Researcher: The target is LYR motif-containing protein 9: MGLSANGLRDSITTGRQLYKYLLRACKCLPSGASQHYRHSIKQSFKQHINETNPERIKEIIERSLEDADWVLKKYK

The starting design is a 75-residue minibinder: QPASPEVRRELARKLRELAASGKATAESGKAMAAEMRSRGIPDDQAIPNMVNPPPDFTAEDHRDMFLHVARRLER

Here is the predicted structure of the unmutated complex.
């Protein structure tokens, strides 16, 4: 129920907060999918860790949350 | 420079065509991601964090992913 974290989505404004949220969301996935997406999330975090443009950061966060919703719905 | 709305619509159409014809695969996904990057789509839209396909995606999963990305491009 609360694991969708709709309220937490409004509080996610940094890449570090996004990373933590996405890894937590992976715990709702089956083992193989969870392992795959944790790897993908870590690689994406490394790729964007030095992003300084606030509009880009906001876009990355919004799109990542949409992707997480999509994935979680498929495994619900 | 950001991709124009026309480019985004064209890319979305290609993704939907691949999905509708049963040609959404890991290989066509890589090809589409490369085309999207070359045409000005940021990596976070071309290779989404949570949508990057796992190796065991079924044909239906690939189709649904392509449709998800197509919807993203046209927003």
């Amino acid at each position: 129920m609360g694991l969708s974290a709709n309220g937490l989505r409004d509080s996610i404004t940094t890449g570090r907060q996004l990373y933590k949220y996405l890894l937590r969301a992976c715990k709702c996935l089956p083992s193989g999918a969870s392992q795959h997406y944790r790897h993908s999330i870590k690689q994406s975090f490394k790729q964007h860790i030095n992003e300084t443009n606030p509009e880009r950061i906001k876009e990355i966060i919004e799109r990542s949350l949409e992707d997480a919703d999509w994935v979680l719905k498929k495994y619900k | 420079q950001p991709a124009s709305p026309e480019v985004r619509r064209e890319l979305a159409r290609k993704l939907r065509e691949l999905a509708a014809s049963g040609k959404a695969t890991a290989e066509s996904g890589k090809a589409m991601a490369a085309e999207m990057r070359s045409r000005g789509i940021p990596d976070d839209q071309a290779i989404p964090n949570m949508v990057n396909p796992p190796p065991d995606f079924t044909a239906e999963d690939h189709r649904d992913m392509f449709l998800h990305v197509a919807r993203r491009l046209e927003r």

How does it sit?

Modeller: All structures and binding effects here are computed, not measured. A long binder loop runs across the target's helices, with D44 pairing with target R56 and R63, and P54 resting on target H36 and Y37. The binder's third helix covers target W70 and forms salt bridges to target E66, D67 and K74. Each mutant is compared with its parent, the best design so far.

Researcher: Binder loop residue N49 hydrogen-bonds to target S44. Is binding diminished in the N49->Y mutant?

Modeller: Yes, it is predicted to diminish. The tyrosine lies against target Y37, D67 and V71, which apparently does not make up for losing the hydrogen bond and binder D44's contact with target I60.

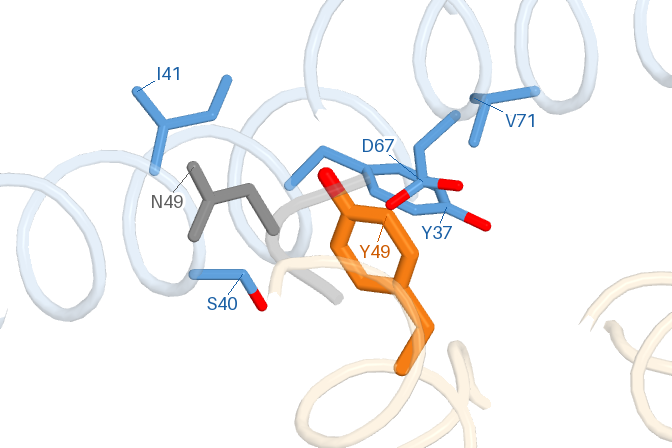
N49->Y near target Y37, D67 and V71, with the old side chain gray, the new one orange and target residues blue. These views use one predicted model apiece and draw its polar contacts as dashes; the text follows the consensus of the predictions, so the two can differ.

Researcher: In the binder loop, P48 has no stable contact and M50 grazes target D67. What happens to affinity with P48->R and M50->L?

Modeller: Predicted affinity falls. The arginine hydrogen-bonds to target Q47 and the leucine finds no partner. The binder shifts and its D44 loses target R56 and I60, a plausible cost that either replacement could cause.

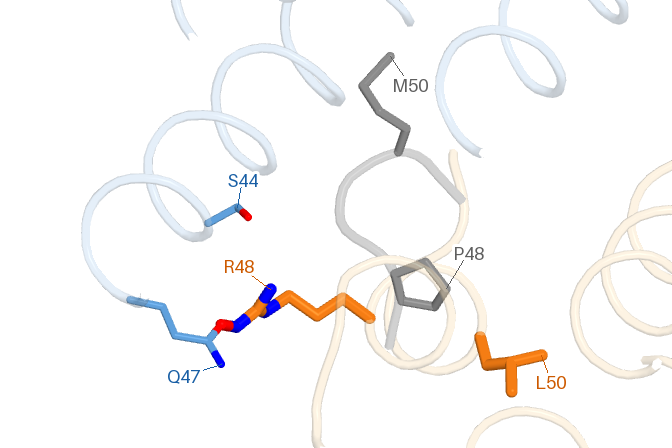
P48->R and M50->L, with target S44 and Q47.

Researcher: Binder A46 has no regular partner, while P54, along the same loop, touches target H36 and Y37. What would you expect A46->M with P54->N to do to binding?

Modeller: Probably strengthen it, so this becomes the parent. The asparagine keeps both contacts and adds a backbone hydrogen bond with target H36 and a hydrogen bond to target Y75. Binder I47 also reaches target W70. The polar additions may explain the gain, though the methionine could contribute without a lasting contact.

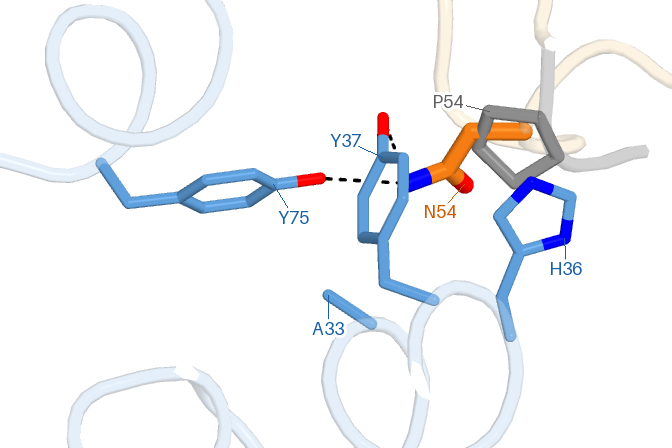
P54->N, with target H36, Y37 and Y75.

Researcher: On the binder's third helix, H68 touches target D67 and W70, while R72 lies on target R63 and pairs with E66 and D67. How do H68->N and R72->K alter recognition?

Modeller: Predicted recognition worsens sharply. No reliable bound arrangement emerges, so there are no contacts to explain why.

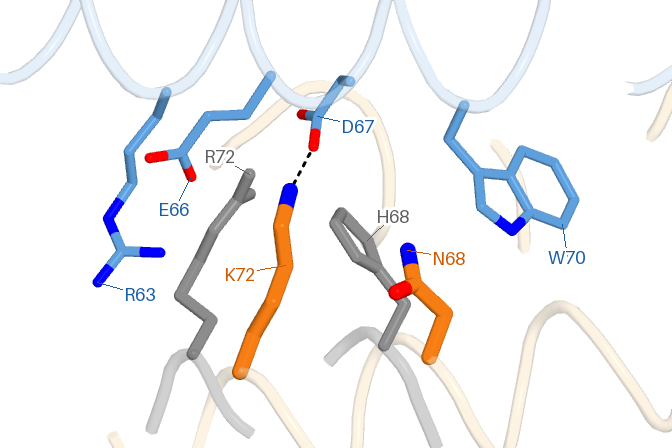
H68->N and R72->K, with target R63, E66, D67 and W70.

Researcher: Binder N49 now hydrogen-bonds to target H36 and Y37. Should N49->D be considered a downgrade?

Modeller: No, a predicted upgrade, and it is carried forward. The contacts are unchanged and do not explain it. Perhaps the similarly sized, charged carboxylate accepts those hydrogen bonds better.

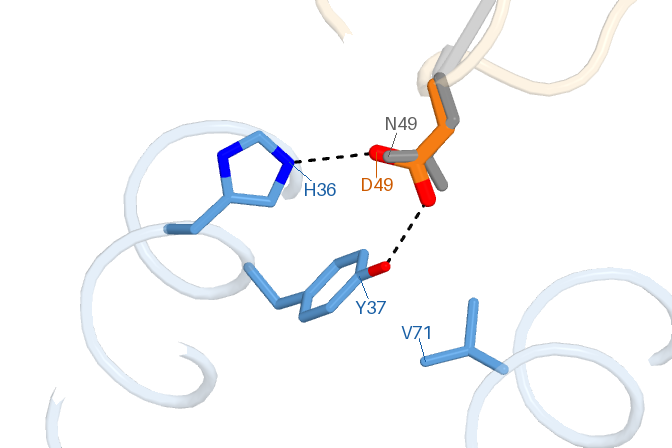
N49->D, with target H36, Y37 and V71.

Researcher: In the binder's loops, K23 has no stable contact and I47 leans on target D67 and W70. Is the mutant with K23->S and I47->H going to bind worse?

Modeller: No, better by prediction, and both replacements join the parent. Histidine keeps the same partners, binder P48 gains target D67, and the serine stays unengaged. A polar ring may suit that acidic and aromatic patch, but neither replacement is isolated.

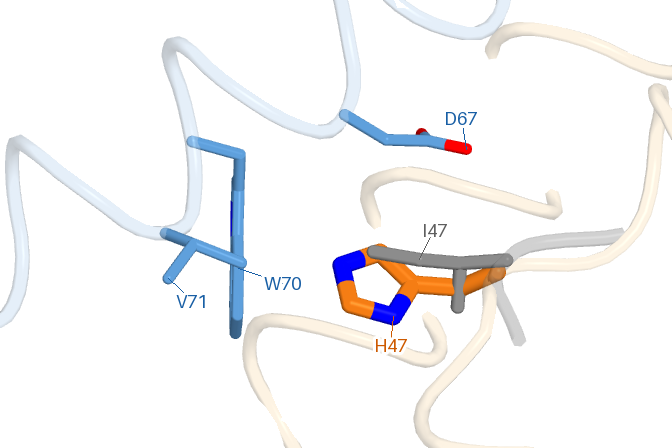
I47->H, with target D67, W70 and V71.

Researcher: Binder H68 hydrogen-bonds to target D67 and sits against W70. Is binding diminished by H68->F?

Modeller: No, it is predicted to be enhanced, giving a new parent. Phenylalanine gives up the hydrogen bond and lies against target E66 and W70. Its larger, nonpolar ring probably covers this surface better.

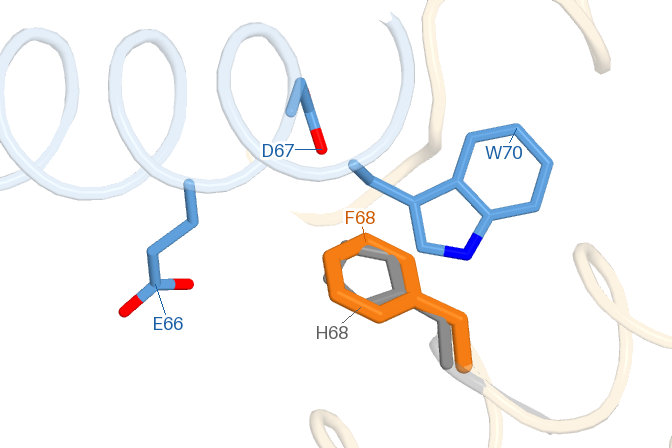
H68->F, with target E66, D67 and W70.

Researcher: In the binder loop, N54 touches target H36 and hydrogen-bonds to Y37 and Y75, while F57 meets target W70. What happens to affinity with N54->Q and F57->G?

Modeller: Computed affinity falls steeply. Glutamine keeps target H36 and Y75 but loses Y37, and glycine leaves target W70. Lost aromatic packing and a floppier loop are likely causes, although the longer amide may also hurt.

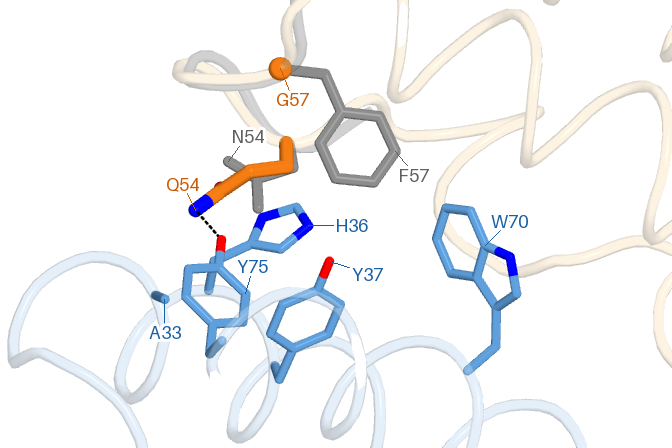
N54->Q and F57->G, with target H36, Y37, W70 and Y75.

Researcher: Binder H47 rests on target W70. What would you expect H47->L to do to binding?

Modeller: I would expect it to weaken. Leucine leaves the tryptophan and only brushes target H36 and S40, while binder F68 loses target E66. Since isoleucine also reaches target W70 from here, shape may matter more than aromaticity.

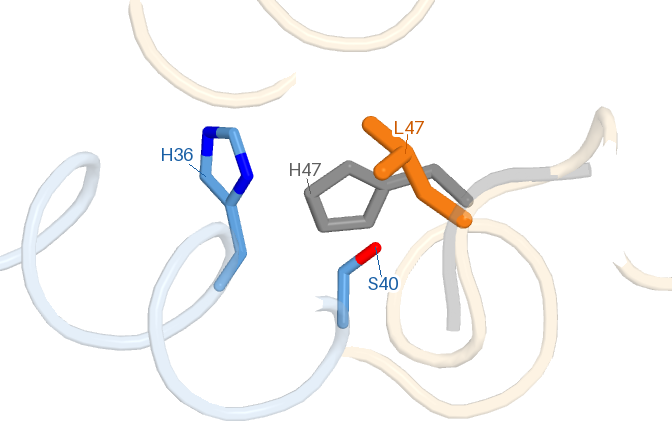
H47->L, with target H36 and S40.

Researcher: Binder loop residue Q45 contacts target R63, and binder F68 covers target E66 and W70. How do Q45->L and F68->H alter recognition?

Modeller: Modelled recognition worsens. Both positions keep their partners and histidine regains its hydrogen bond to target D67, but binder D64 loses its salt bridge to target K74. This fits the earlier preference for phenylalanine, leaving the leucine's effect unclear.

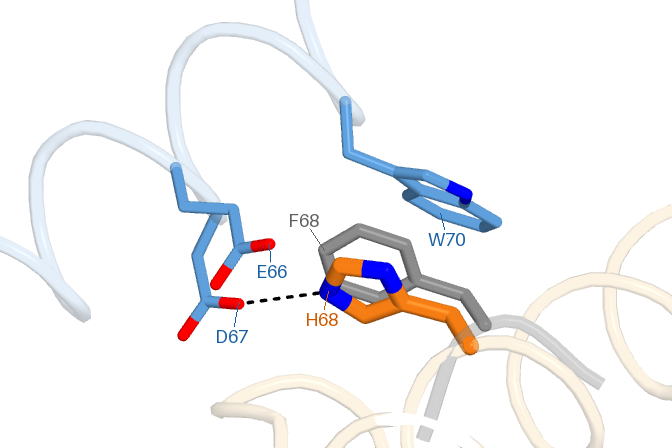
F68->H, with target E66, D67 and W70.

Researcher: The binder's terminal R75 pairs with target E66 and sits near target R63. Is R75->G a downgrade?

Modeller: No, the prediction is essentially a lateral move, and the parent stays. Glycine makes no lasting contact, so losing an attraction and a repulsion together may roughly cancel.

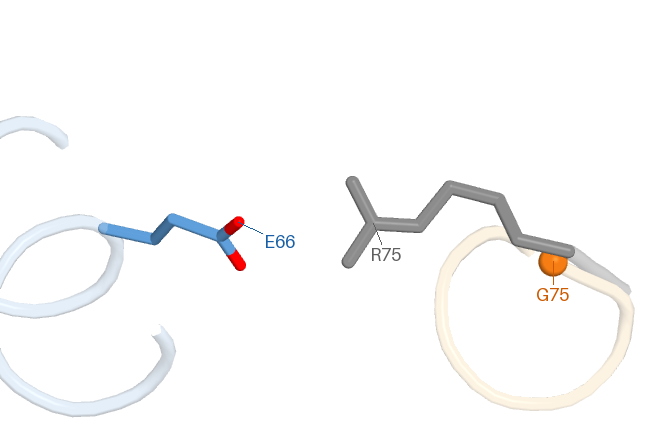
R75->G, with target E66.

Researcher: M65 and F68, on the binder's third helix, both touch target W70, and the latter also meets target E66. Is the mutant with M65->F and F68->L going to bind worse?

Modeller: Yes, far worse by prediction. Both still touch target W70, but leucine misses E66, and binder D43 and D64 lose their bonds to target Q47 and K74, respectively. Relocating the ring may unsettle the wider fit.

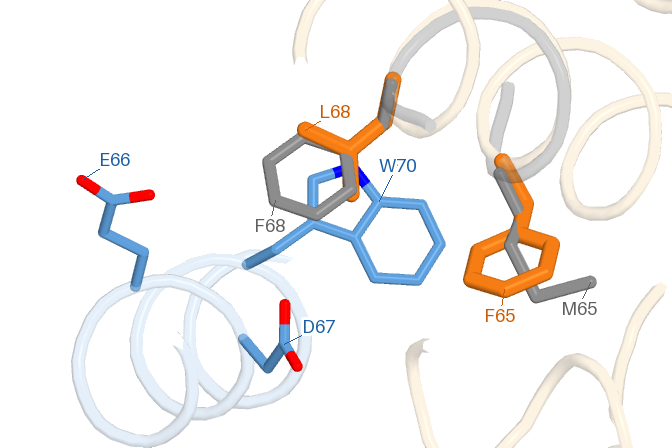
M65->F and F68->L, with target E66, D67 and W70.

Researcher: Binder loop residue M46 only skims target D67. Is binding diminished by M46->F?

Modeller: Yes, predicted binding is greatly diminished. The ring finds no partner, and binder D43, D44 and N52 lose contacts with target Q47, I60 and H36, respectively. Its rigid bulk may distort the loop.

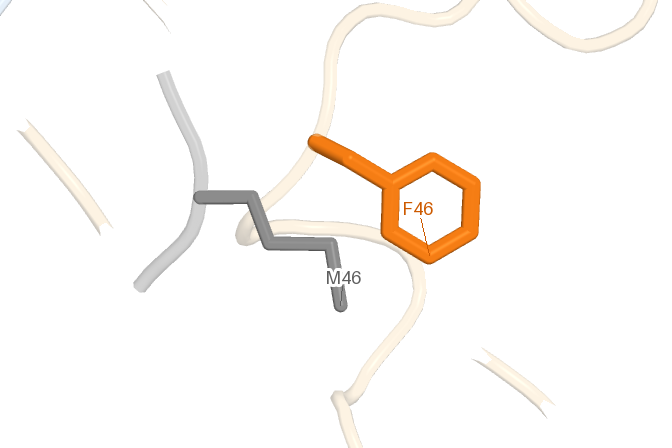
M46->F, with no target residue near enough to draw.

Researcher: Binder P42, also in that loop, lightly touches target R56. What happens to affinity with P42->Y?

Modeller: Predicted affinity drops a long way. Tyrosine makes no stable contact, and binder D43 and D61 lose their bonds to target Q47 and K74, respectively. Proline's stiffness may help position the loop.

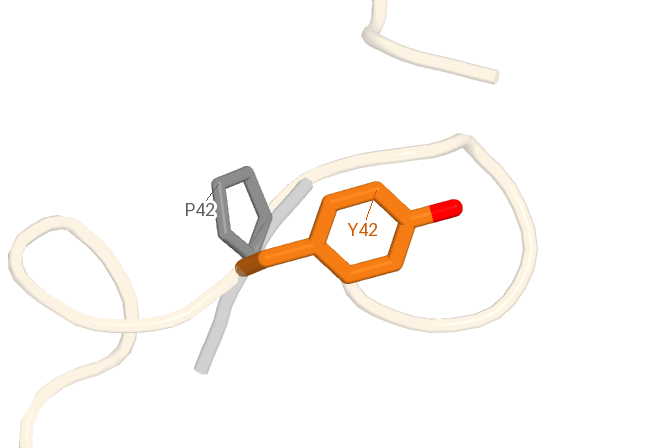
P42->Y, with no target residue close enough to show.

Researcher: Binder F68 covers target E66 and W70, and binder R72 bridges target E66 and D67 beside R63. What would you expect F68->H with R72->K to do to binding?

Modeller: Probably weaken it greatly, the predictions say. Histidine keeps the packing and hydrogen-bonds to target D67, but lysine pairs only with that aspartate. The drop exceeds that of F68->H with Q45->L, suggesting, without isolating it, that arginine's broad head matters for spanning both acids.

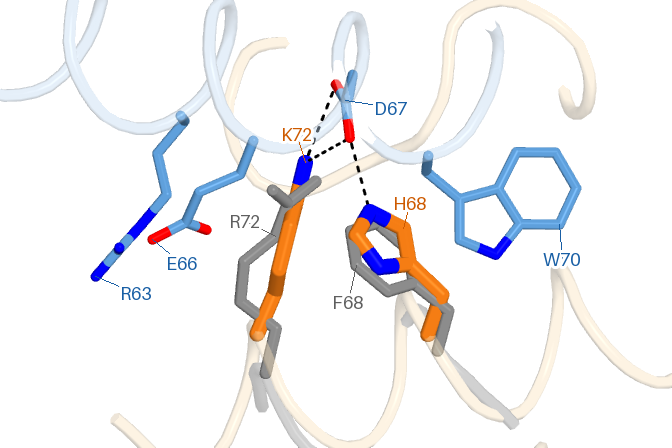
F68->H and R72->K, with target R63, E66, D67 and W70.

Researcher: Binder loop residue D44 pairs with target R56 and touches I60, while D61 on the binder's third helix pairs with target K74. How do D44->R and D61->I alter recognition?

Modeller: Predicted recognition worsens severely. The arginine pairs with target E59 but brings a positive charge beside target R56. Isoleucine rests on target W70 and K74 with no charge to offer. Losing both original salt bridges likely outweighs the new contacts.

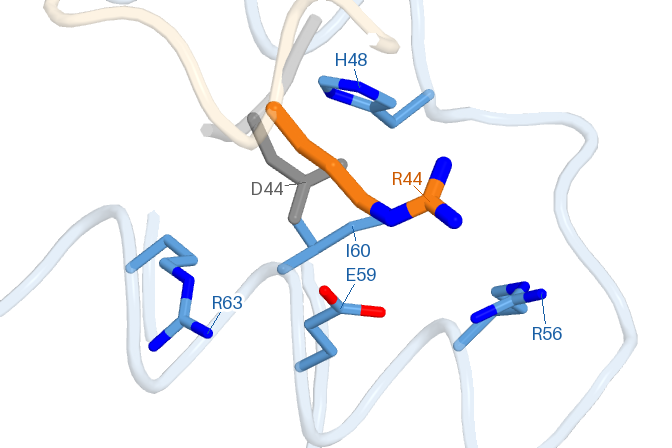
D44->R, with target R56, E59, I60 and R63.

Researcher: Which design is best overall?

Modeller: The one carrying K23->S, A46->M, I47->H, N49->D, P54->N and H68->F. It is predicted to bind far better than the start, with a confidently modelled interface. Its sequence is: QPASPEVRRELARKLRELAASGSATAESGKAMAAEMRSRGIPDDQMHPDMVNPNPDFTAEDHRDMFLFVARRLER

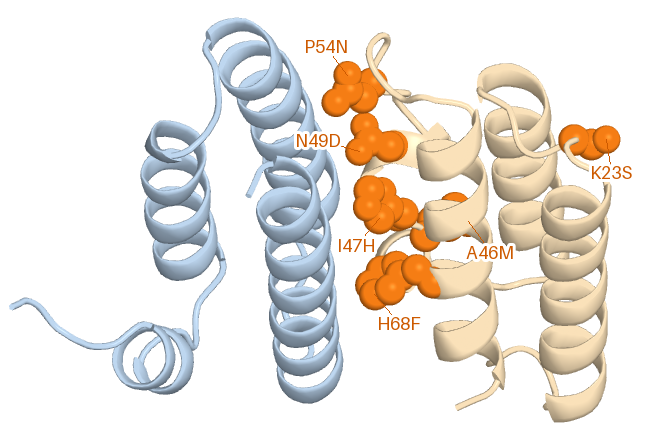
The final complex, with the target pale blue, the binder pale orange and side chains that differ from the start as orange spheres.

Researcher: What does this target want from a binder?

Modeller: The predictions favor surrounding target W70 with binder H47, F57, M65 and F68, where phenylalanine beats a hydrogen-bonding histidine at 68. They favor short polar side chains, binder D49 and N54, against the target's H36, Y37 and Y75 patch, and binder D43 bonded to target Q47. Charges are best matched: binder D44 to target R56, binder D61 and D64 to target K74, and binder R72 to target E66 and D67. Binder R75 appears dispensable.

They disfavor bulky aromatics at binder positions 42, 46 and 49, and leucine at 47. On the less certain evidence of paired replacements, they also argue against stripping the binder's F57 ring, moving its ring from 68 to 65, swapping its R72 for lysine, or giving up its acids at 44 and 61.